Editing a nanobody against Chryseobacterium release factor A

The target is protein subunit release factor A from Chryseobacterium, possibly a single domain of it.

Target sequence: MENKEELTNRLKNLLKRKEEFSILLENFNFQTKKEADQYIKNNQSKFDELKKITEEIREVKFLLMTPQEKNQYLEEQKKLKEKYSGN

Starting nanobody, numbered sequentially along the chain: EVQLVESGGGLVQAGDSLRLSCTASGRLRSNDTVAWFRQAPGKEREFVSVISWSGDQTDYADSVRGRFSISADSAKNTVYLQMNSLKPEDTAVYYCAVGRGYPYLLRKFEDFYDHWGQGTQVTVSS

Backbone model:
């Protein structure tokens, strides 16, 4: 497994890549939904990559949590699951 | 950092109306997008409605079009979801979220939303 320094560097690089992607996209104010849908279709591999980066960020952030933070996170996820899984 | 708080949920009967509020605790920019998502028990979270913070662009999921209306009040730093003609199928936890960018792109991708509220329960009895 990666050590803390390796995970921290990996997170830093992932956040930089995500930010560069977000900055690129934040200026695309498509005038119609059809234009946006077509852009997404033509660039599907780019959006798939962003999804993978975002998933990896969540994983690395979890791995960097202290035992106390992990316990708190897991308790919060359990409460959310119980709140929404009944009824 | 932006924090979002939803309010206005509750238990109502079919045909009733509710108005949800999403208040941001930080500055939003004109190119930010605010969206409502909902998650019913046992289902994946789904898109409901979206608005640019400037208020110029809005969109809705087909299942709520004509019944729900989204609006923004910049003075109160708040986005509203007016839900009319509620149906039992609208029962869900409703989440607001904020992301950088514009609605027609951001409605398609939850991963573009950096800040999410904790959710407010809406229950519609038949």
């Amino acid at each position: 497994m990666e050590n803390k320094e390796e995970l921290t560097n990996r997170l830093k690089n992932l956040l930089k890549r995500k930010e560069e992607f977000s900055i690129l996209l934040e200026n695309f104010n498509f005038q119609t939904k059809k234009e946006a849908d077509q852009y997404i279709k033509n660039n599907q591999s780019k959006f798939d990559e962003l999804k993978k980066i975002t998933e990896e960020i969540r994983e690395v952030k979890f791995l960097l949590m202290t035992p106390q933070e992990k316990n708190q996170y897991l308790e919060e996820q359990k409460k959310l699951k119980e709140k929404y899984s009944g009824n | 950092e932006v924090q979002l708080v939803e309010s206005g949920g509750g238990l109502v009967q079919a045909g009733d109306s509710l108005r949800l509020s999403c208040t941001a605790s930080g500055r939003l920019r004109s190119n930010d997008t605010v969206a409502w998502f909902r998650q019913a028990p046992g289902k994946e979270r789904e898109f409901v409605s979206v608005i640019s913070w400037s208020g110029d662009q809005t969109d809705y999921a087909d299942s709520v079009r004509g019944r729900f209306s989204i609006s923004a009040d910049s003075a109160k730093n708040t986005v509203y979801l007016q839900m009319n003609s509620l149906k039992p199928e609208d029962t869900a936890v409703y989440y607001c979220a904020v992301g950088r960018g514009y609605p027609y792109l951001l409605r398609k991708f939850e991963d573009f939303y950096d800040h999410w509220g904790q959710g407010t329960q809406v229950t519609v009895s038949s």

All structures and outcomes here are computed predictions, untested by experiment.

What happens on changing the binder's phenylalanine 112 to methionine, in the CDR3 loop?

Result: Predicted affinity increases, and this mutant becomes the parent, the design on which further edits are made. Phe112 rests against the target's Leu25 and Leu50, while Met112 keeps the Leu50 contact and the binder shifts position. A flexible, nonpolar side chain may allow a better overall fit, but the contacts alone do not explain the gain.

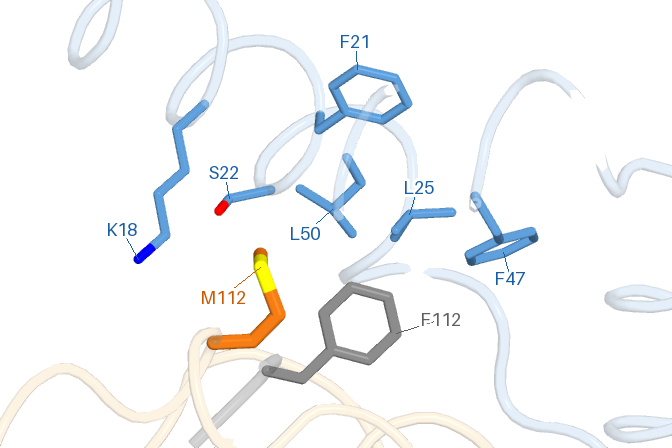
Phenylalanine 112 to methionine, with the old side chain gray, the new one orange, and target residues including Leu25 and Leu50 blue. In every panel, a dashed line is a polar contact in that particular model; a bond that most other predictions lack is treated as absent in the text.

What does changing aspartate 111 to arginine do in CDR3?

Result: Predicted affinity decreases sharply. The binder's Asp111 forms a salt bridge with the target's Arg58, touches its Thr54 and makes a backbone hydrogen bond to its Lys18. The mutant cannot be placed reliably, plausibly because arginine brings a positive charge up to another positive charge.

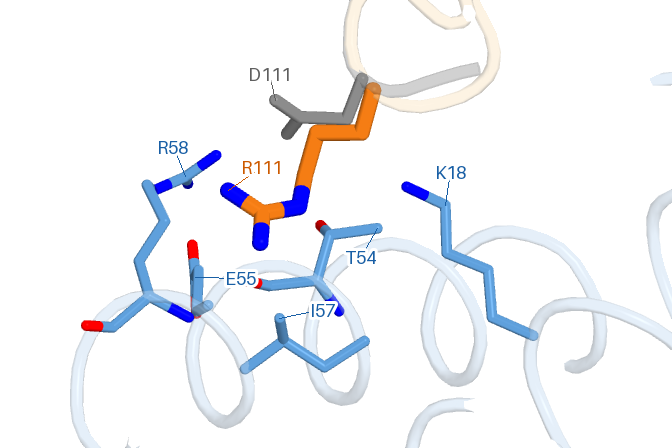
Aspartate 111 to arginine, overlaid on the parent's pose, with target Lys18, Thr54 and Arg58.

How do two CDR3 edits, glycine 101 to lysine and arginine 107 to isoleucine, fare together?

Result: The pair comes out far behind in the prediction. In the parent, Gly101 only grazes target Glu26, and Arg107 lies against target Lys33. Adding a positive charge near the glutamate and removing one near the lysine looks reasonable, yet no dependable binding arrangement emerges. The loop may need glycine's flexibility, though either edit could be responsible.

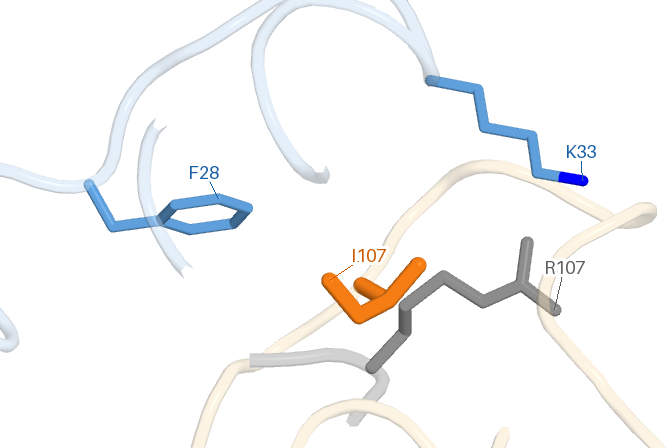
Arginine 107 to isoleucine, with target Phe28 and Lys33.

What about arginine 100 to tyrosine with methionine 112 to leucine, both in CDR3?

Result: This combination is predicted to be very harmful. The binder's Arg100 forms salt bridges with target Glu19 and Glu26, and its Met112 touches target Leu50. The mutant's position is uncertain. Leucine stays nonpolar whereas tyrosine gives up a charge, making position 100 the likelier cause, but this mutant cannot separate the two.

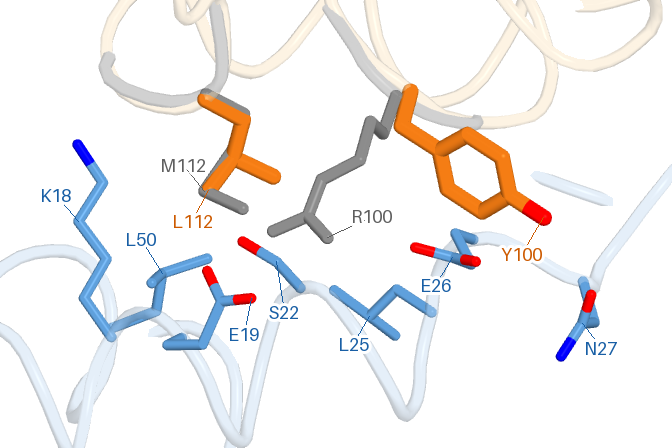
Arginine 100 to tyrosine and methionine 112 to leucine, overlaid on the parent's pose, with target Glu19, Glu26 and Leu50.

What follows from changing CDR3's tyrosine 104 to serine?

Result: Predicted affinity decreases greatly. The binder's Tyr104 lies along the target's Gln31, Thr32 and Lys33, where a loop meets a helix. With serine, there is no convincing placement of the binder. Serine keeps a hydroxyl group but is probably too small to cover this surface.

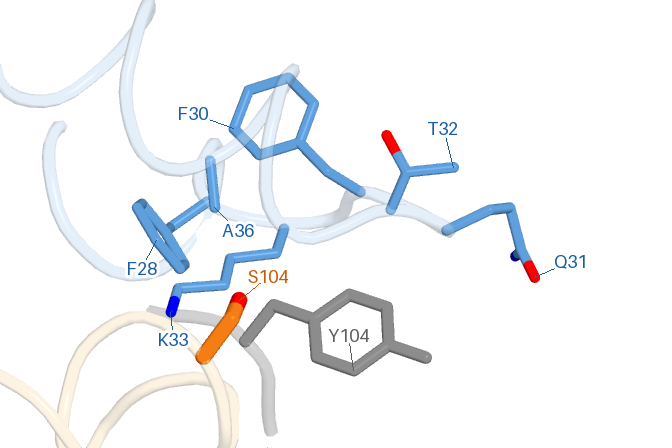
Tyrosine 104 to serine, with target Gln31, Thr32 and Lys33.

How does the binder respond to changing aspartate 111 to glutamine?

Result: It comes out far behind the parent in the prediction. Glutamine is polar but neutral, so it cannot replace the salt bridge to target Arg58, and the mutant's contacts are unresolved. Together with the arginine mutant, this suggests that the position needs a negative charge, aspartate's short reach, or both.

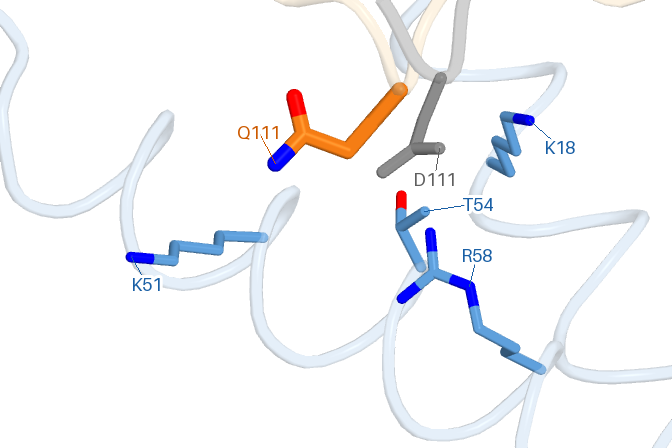
Aspartate 111 to glutamine, with target Lys18, Thr54 and Arg58.

What if two CDR3 neighbors change, tyrosine 104 to isoleucine and leucine 105 to isoleucine?

Result: Together they are predicted to be very harmful. The parent's Tyr104 covers target Gln31 through Lys33, and its Leu105 nestles among target Leu25, Phe30, Ile40 and Phe47. The mutant yields no trustworthy complex. Isoleucine is nonpolar too, but its branch next to the backbone may fit poorly at either position.

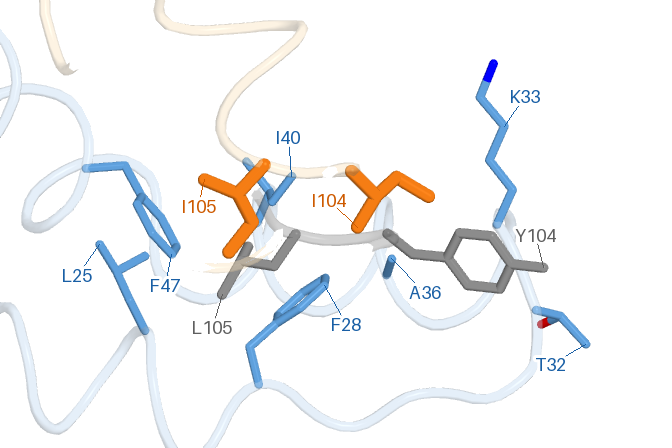
Tyrosine 104 and leucine 105 each to isoleucine, with target Leu25, Thr32, Lys33, Ile40 and Phe47.

What comes of glutamine 57 to asparagine in CDR2, with lysine 108 to histidine in CDR3?

Result: Predicted affinity decreases. The binder's Gln57 hydrogen bonds to target Asn29 and the backbone of target Phe30. Its Lys108 forms a salt bridge with target Asp37 and leans on target Ile40. Where the mutant sits is unclear. Both replacements are shorter and histidine is mostly neutral, so lost reach or lost charge could be the cause.

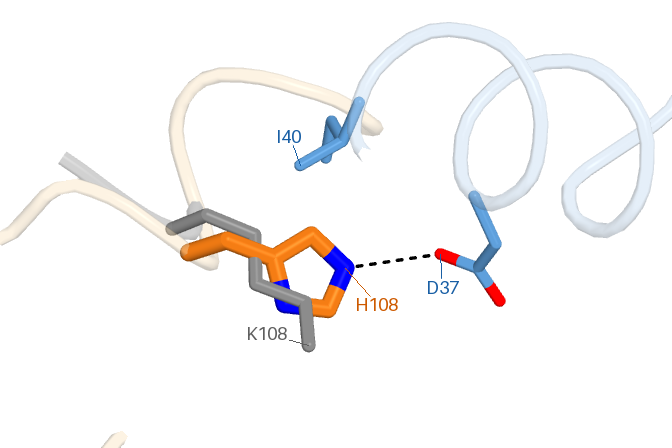
Lysine 108 to histidine, with target Asp37 and Ile40.

What does changing the binder's arginine 100 to tyrosine do on its own?

Result: The mutant comes out far behind in the prediction, so this edit needs no change at position 112 to do harm. Tyrosine cannot form arginine's salt bridges to target Glu19 and Glu26, and no reliable pose is found. A neutral ring seems a poor match for this acidic patch.

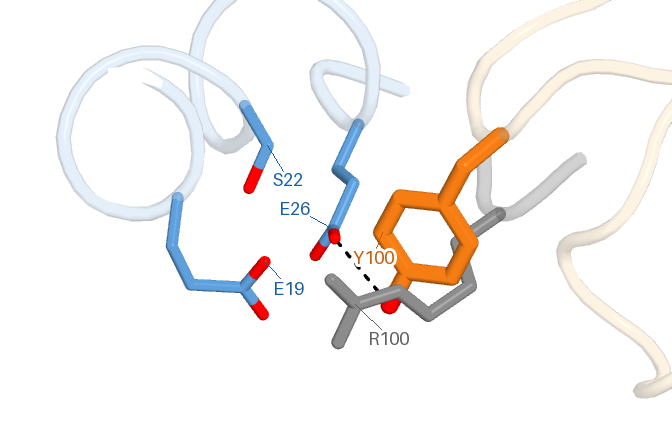
Arginine 100 to tyrosine, with target Glu19, Ser22 and Glu26.

What is the effect of leucine 105 to arginine in CDR3?

Result: There is a large decrease in predicted affinity. Leucine occupies the hydrophobic patch formed by target Leu25, Phe30, Ile40 and Phe47, whereas the arginine mutant has no well-defined position. Burying a charge among these side chains, away from water, is probably costly.

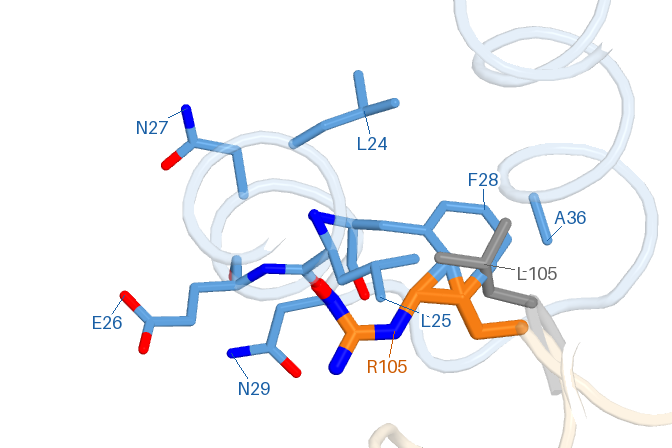
Leucine 105 to arginine, with target Leu25, Phe28 and Ala36.

How does changing the binder's arginine 100 to asparagine turn out?

Result: The edit is predicted to be very harmful. Asparagine can hydrogen bond, but it lacks the length and charge with which arginine engages target Glu19 and Glu26. The mutant's contacts cannot be assigned with confidence. Polarity alone appears insufficient here.

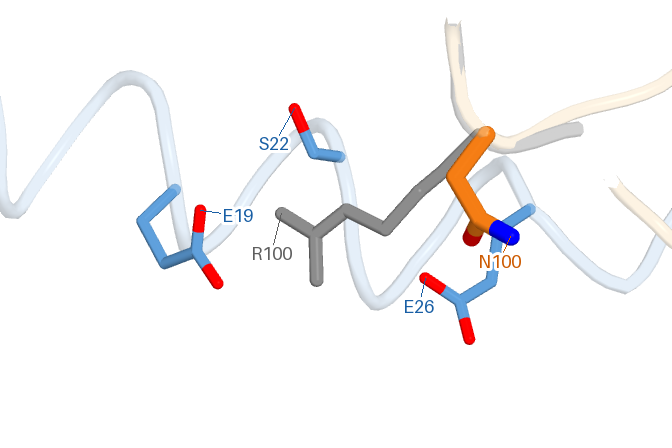
Arginine 100 to asparagine, overlaid on the parent's pose, with target Glu19, Ser22 and Glu26.

And leucine 105 to tyrosine in CDR3?

Result: Predicted affinity decreases steeply. Leucine's fit among target Leu25, Phe30, Ile40 and Phe47 gives way to an uncertain placement. Tyrosine's rigid ring may be too bulky for the site, and its hydroxyl may find no partner there.

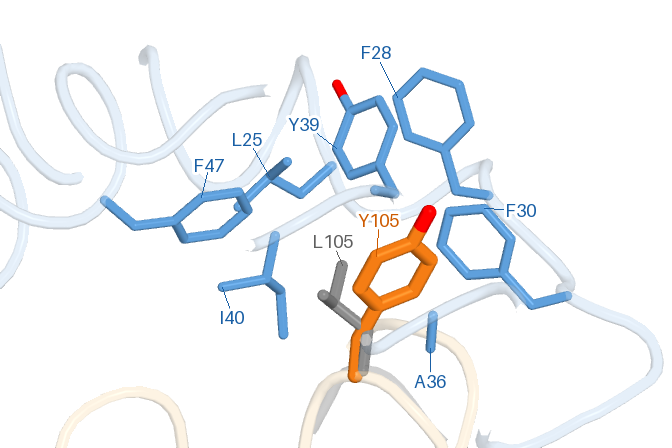
Leucine 105 to tyrosine, overlaid on the parent's pose, with target Leu25, Phe30, Ile40 and Phe47.

What happens with tyrosine 102 to histidine, also in CDR3?

Result: This mutant comes out ahead in the prediction and becomes the parent, keeping Met112. Tyr102 touches target Asn27 and Asn29. His102 instead lies against target Phe28 and Phe30, hydrogen bonds to the latter's backbone, and makes a backbone-to-backbone hydrogen bond with target Leu25. The smaller ring may let the two loops fit more closely.

The binder also shifts, bringing its Asn31, Leu105 and Phe109 against target Phe28, Tyr39 and Leu25, respectively. In exchange, its Gln57 loses the hydrogen bonds to target Asn29 and Phe30, and its Arg100 loses the salt bridge to target Glu26, so that bridge appears dispensable in this pose.

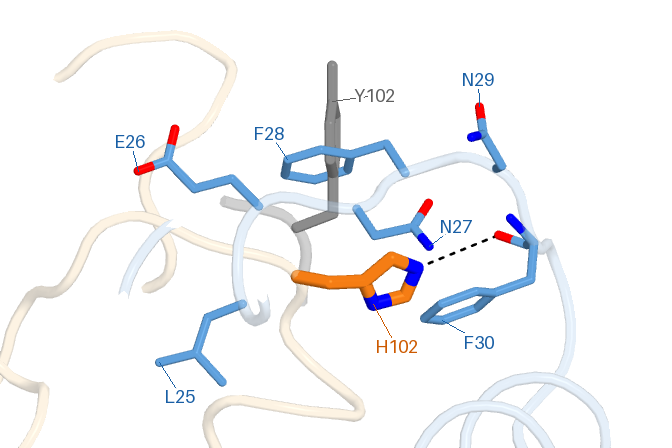
Tyrosine 102 to histidine, with target residues Leu25 through Phe30.

What does asparagine 31 to arginine do in CDR1?

Result: It is predicted to be harmless but no real help, and the parent stays. Arg31 keeps asparagine's contact with target Phe28 and adds a salt bridge to target Glu26, while binder Gln121 gains a hydrogen bond to target Tyr84. The cost of stripping water from these groups may cancel the benefit.

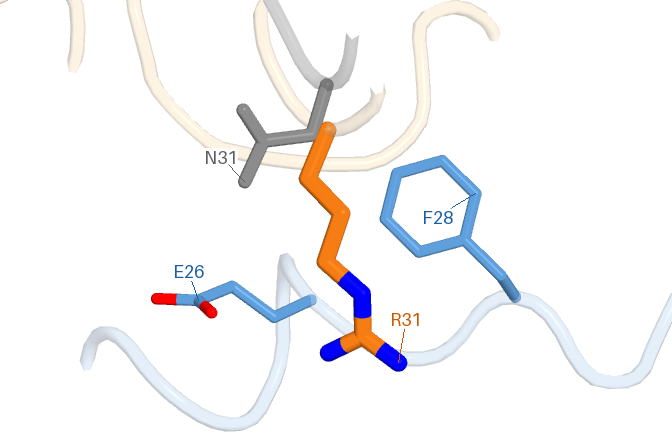
Asparagine 31 to arginine, with target Glu26 and Phe28.

How does aspartate 59 to glycine in CDR2 combine with leucine 105 to phenylalanine in CDR3?

Result: The mutant falls far behind in the prediction. Binder Asp59 has a salt bridge to target Lys33, whereas glycine makes no lasting contact. Phe105 keeps leucine's contacts with target Leu25, Phe30, Tyr39 and Ile40, and adds Asn27. Some polar contacts form elsewhere, but the binder's His102 and Asp111 lose hydrogen bonds to target Phe30 and Thr54, respectively. The missing salt bridge, crowding by the ring, or both may be responsible.

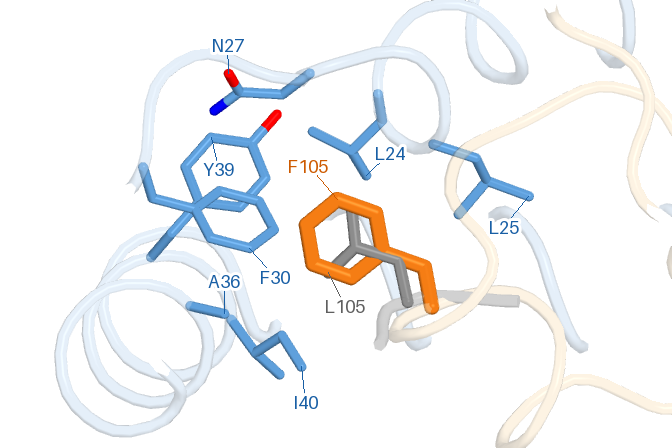
Leucine 105 to phenylalanine, with target Leu25, Asn27, Phe30, Tyr39 and Ile40.

What about tyrosine 104 to leucine with methionine 112 to phenylalanine, both in CDR3?

Result: The pair is predicted to be helpful, and both edits are kept. Leu104 touches target Thr32 and Lys33 as tyrosine does, suggesting that a ring is unnecessary. Met112 in the parent contacts target Lys18, Ser22, Leu25 and Leu50, while the restored Phe112 contacts target Leu25, Leu50 and Lys51.

Elsewhere, binder Asn31 and Gln57 gain hydrogen bonds to target Glu26 and the Gln31 backbone, respectively, and binder Leu105 reaches target Ala36. Losses include binder Phe109's contact with target Leu25. Neither edit can be credited alone.

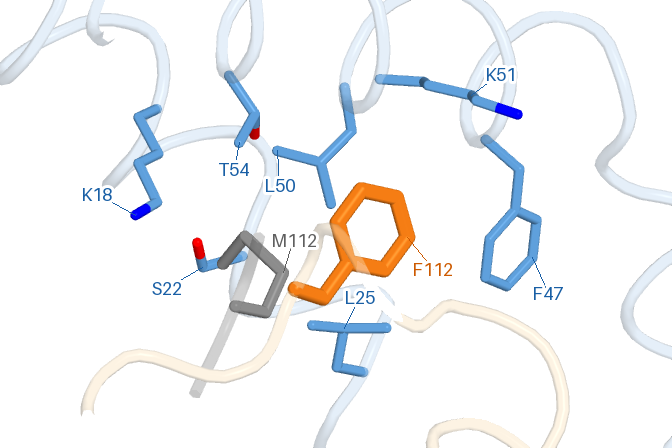
Methionine 112 to phenylalanine, with target Lys18, Ser22, Leu25, Leu50 and Lys51.

This last mutant is the best design overall. It differs from the start only by tyrosine 102 to histidine and tyrosine 104 to leucine, and it comes out far ahead of the start in the prediction, with moderate confidence in the modelled interface.

Final sequence: EVQLVESGGGLVQAGDSLRLSCTASGRLRSNDTVAWFRQAPGKEREFVSVISWSGDQTDYADSVRGRFSISADSAKNTVYLQMNSLKPEDTAVYYCAVGRGHPLLLRKFEDFYDHWGQGTQVTVSS

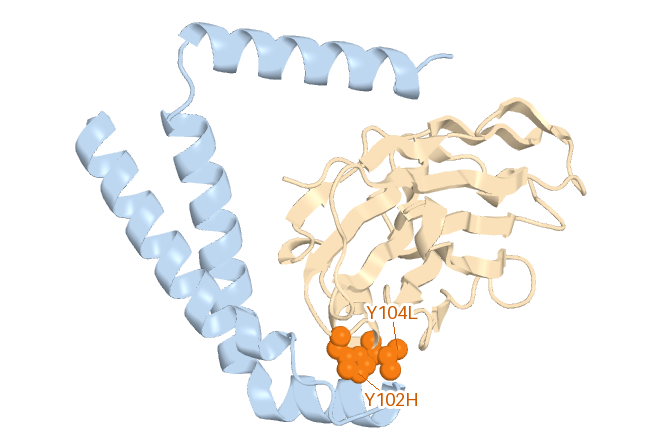
The whole final complex, with the target pale blue, the binder pale orange, and side chains that differ from the start as orange spheres.

What does this target want from a binder?

The predictions favor an interface carried mainly by CDR3, with nonpolar Leu105, Phe109 and Phe112 covering the target's Leu25, Phe30, Ile40, Phe47 and Leu50. They favor histidine at binder position 102, against the target's Phe28 and Phe30, and a sizeable side chain such as leucine at 104. Position 112 accepts methionine or phenylalanine, and the preference may depend on the rest of the loop.

Around this core, they favor keeping the binder's Asp111 opposite target Arg58 and its Arg100 beside target Glu26. Binder Asp59, Lys108 and Asp114 pair with target Lys33, Asp37 and Lys18, respectively, though no mutant isolates their value. The predictions argue against neutralizing position 100, neutralizing or reversing the charge at 111, shrinking 104 to serine, and putting arginine, tyrosine or possibly any aromatic ring at 105.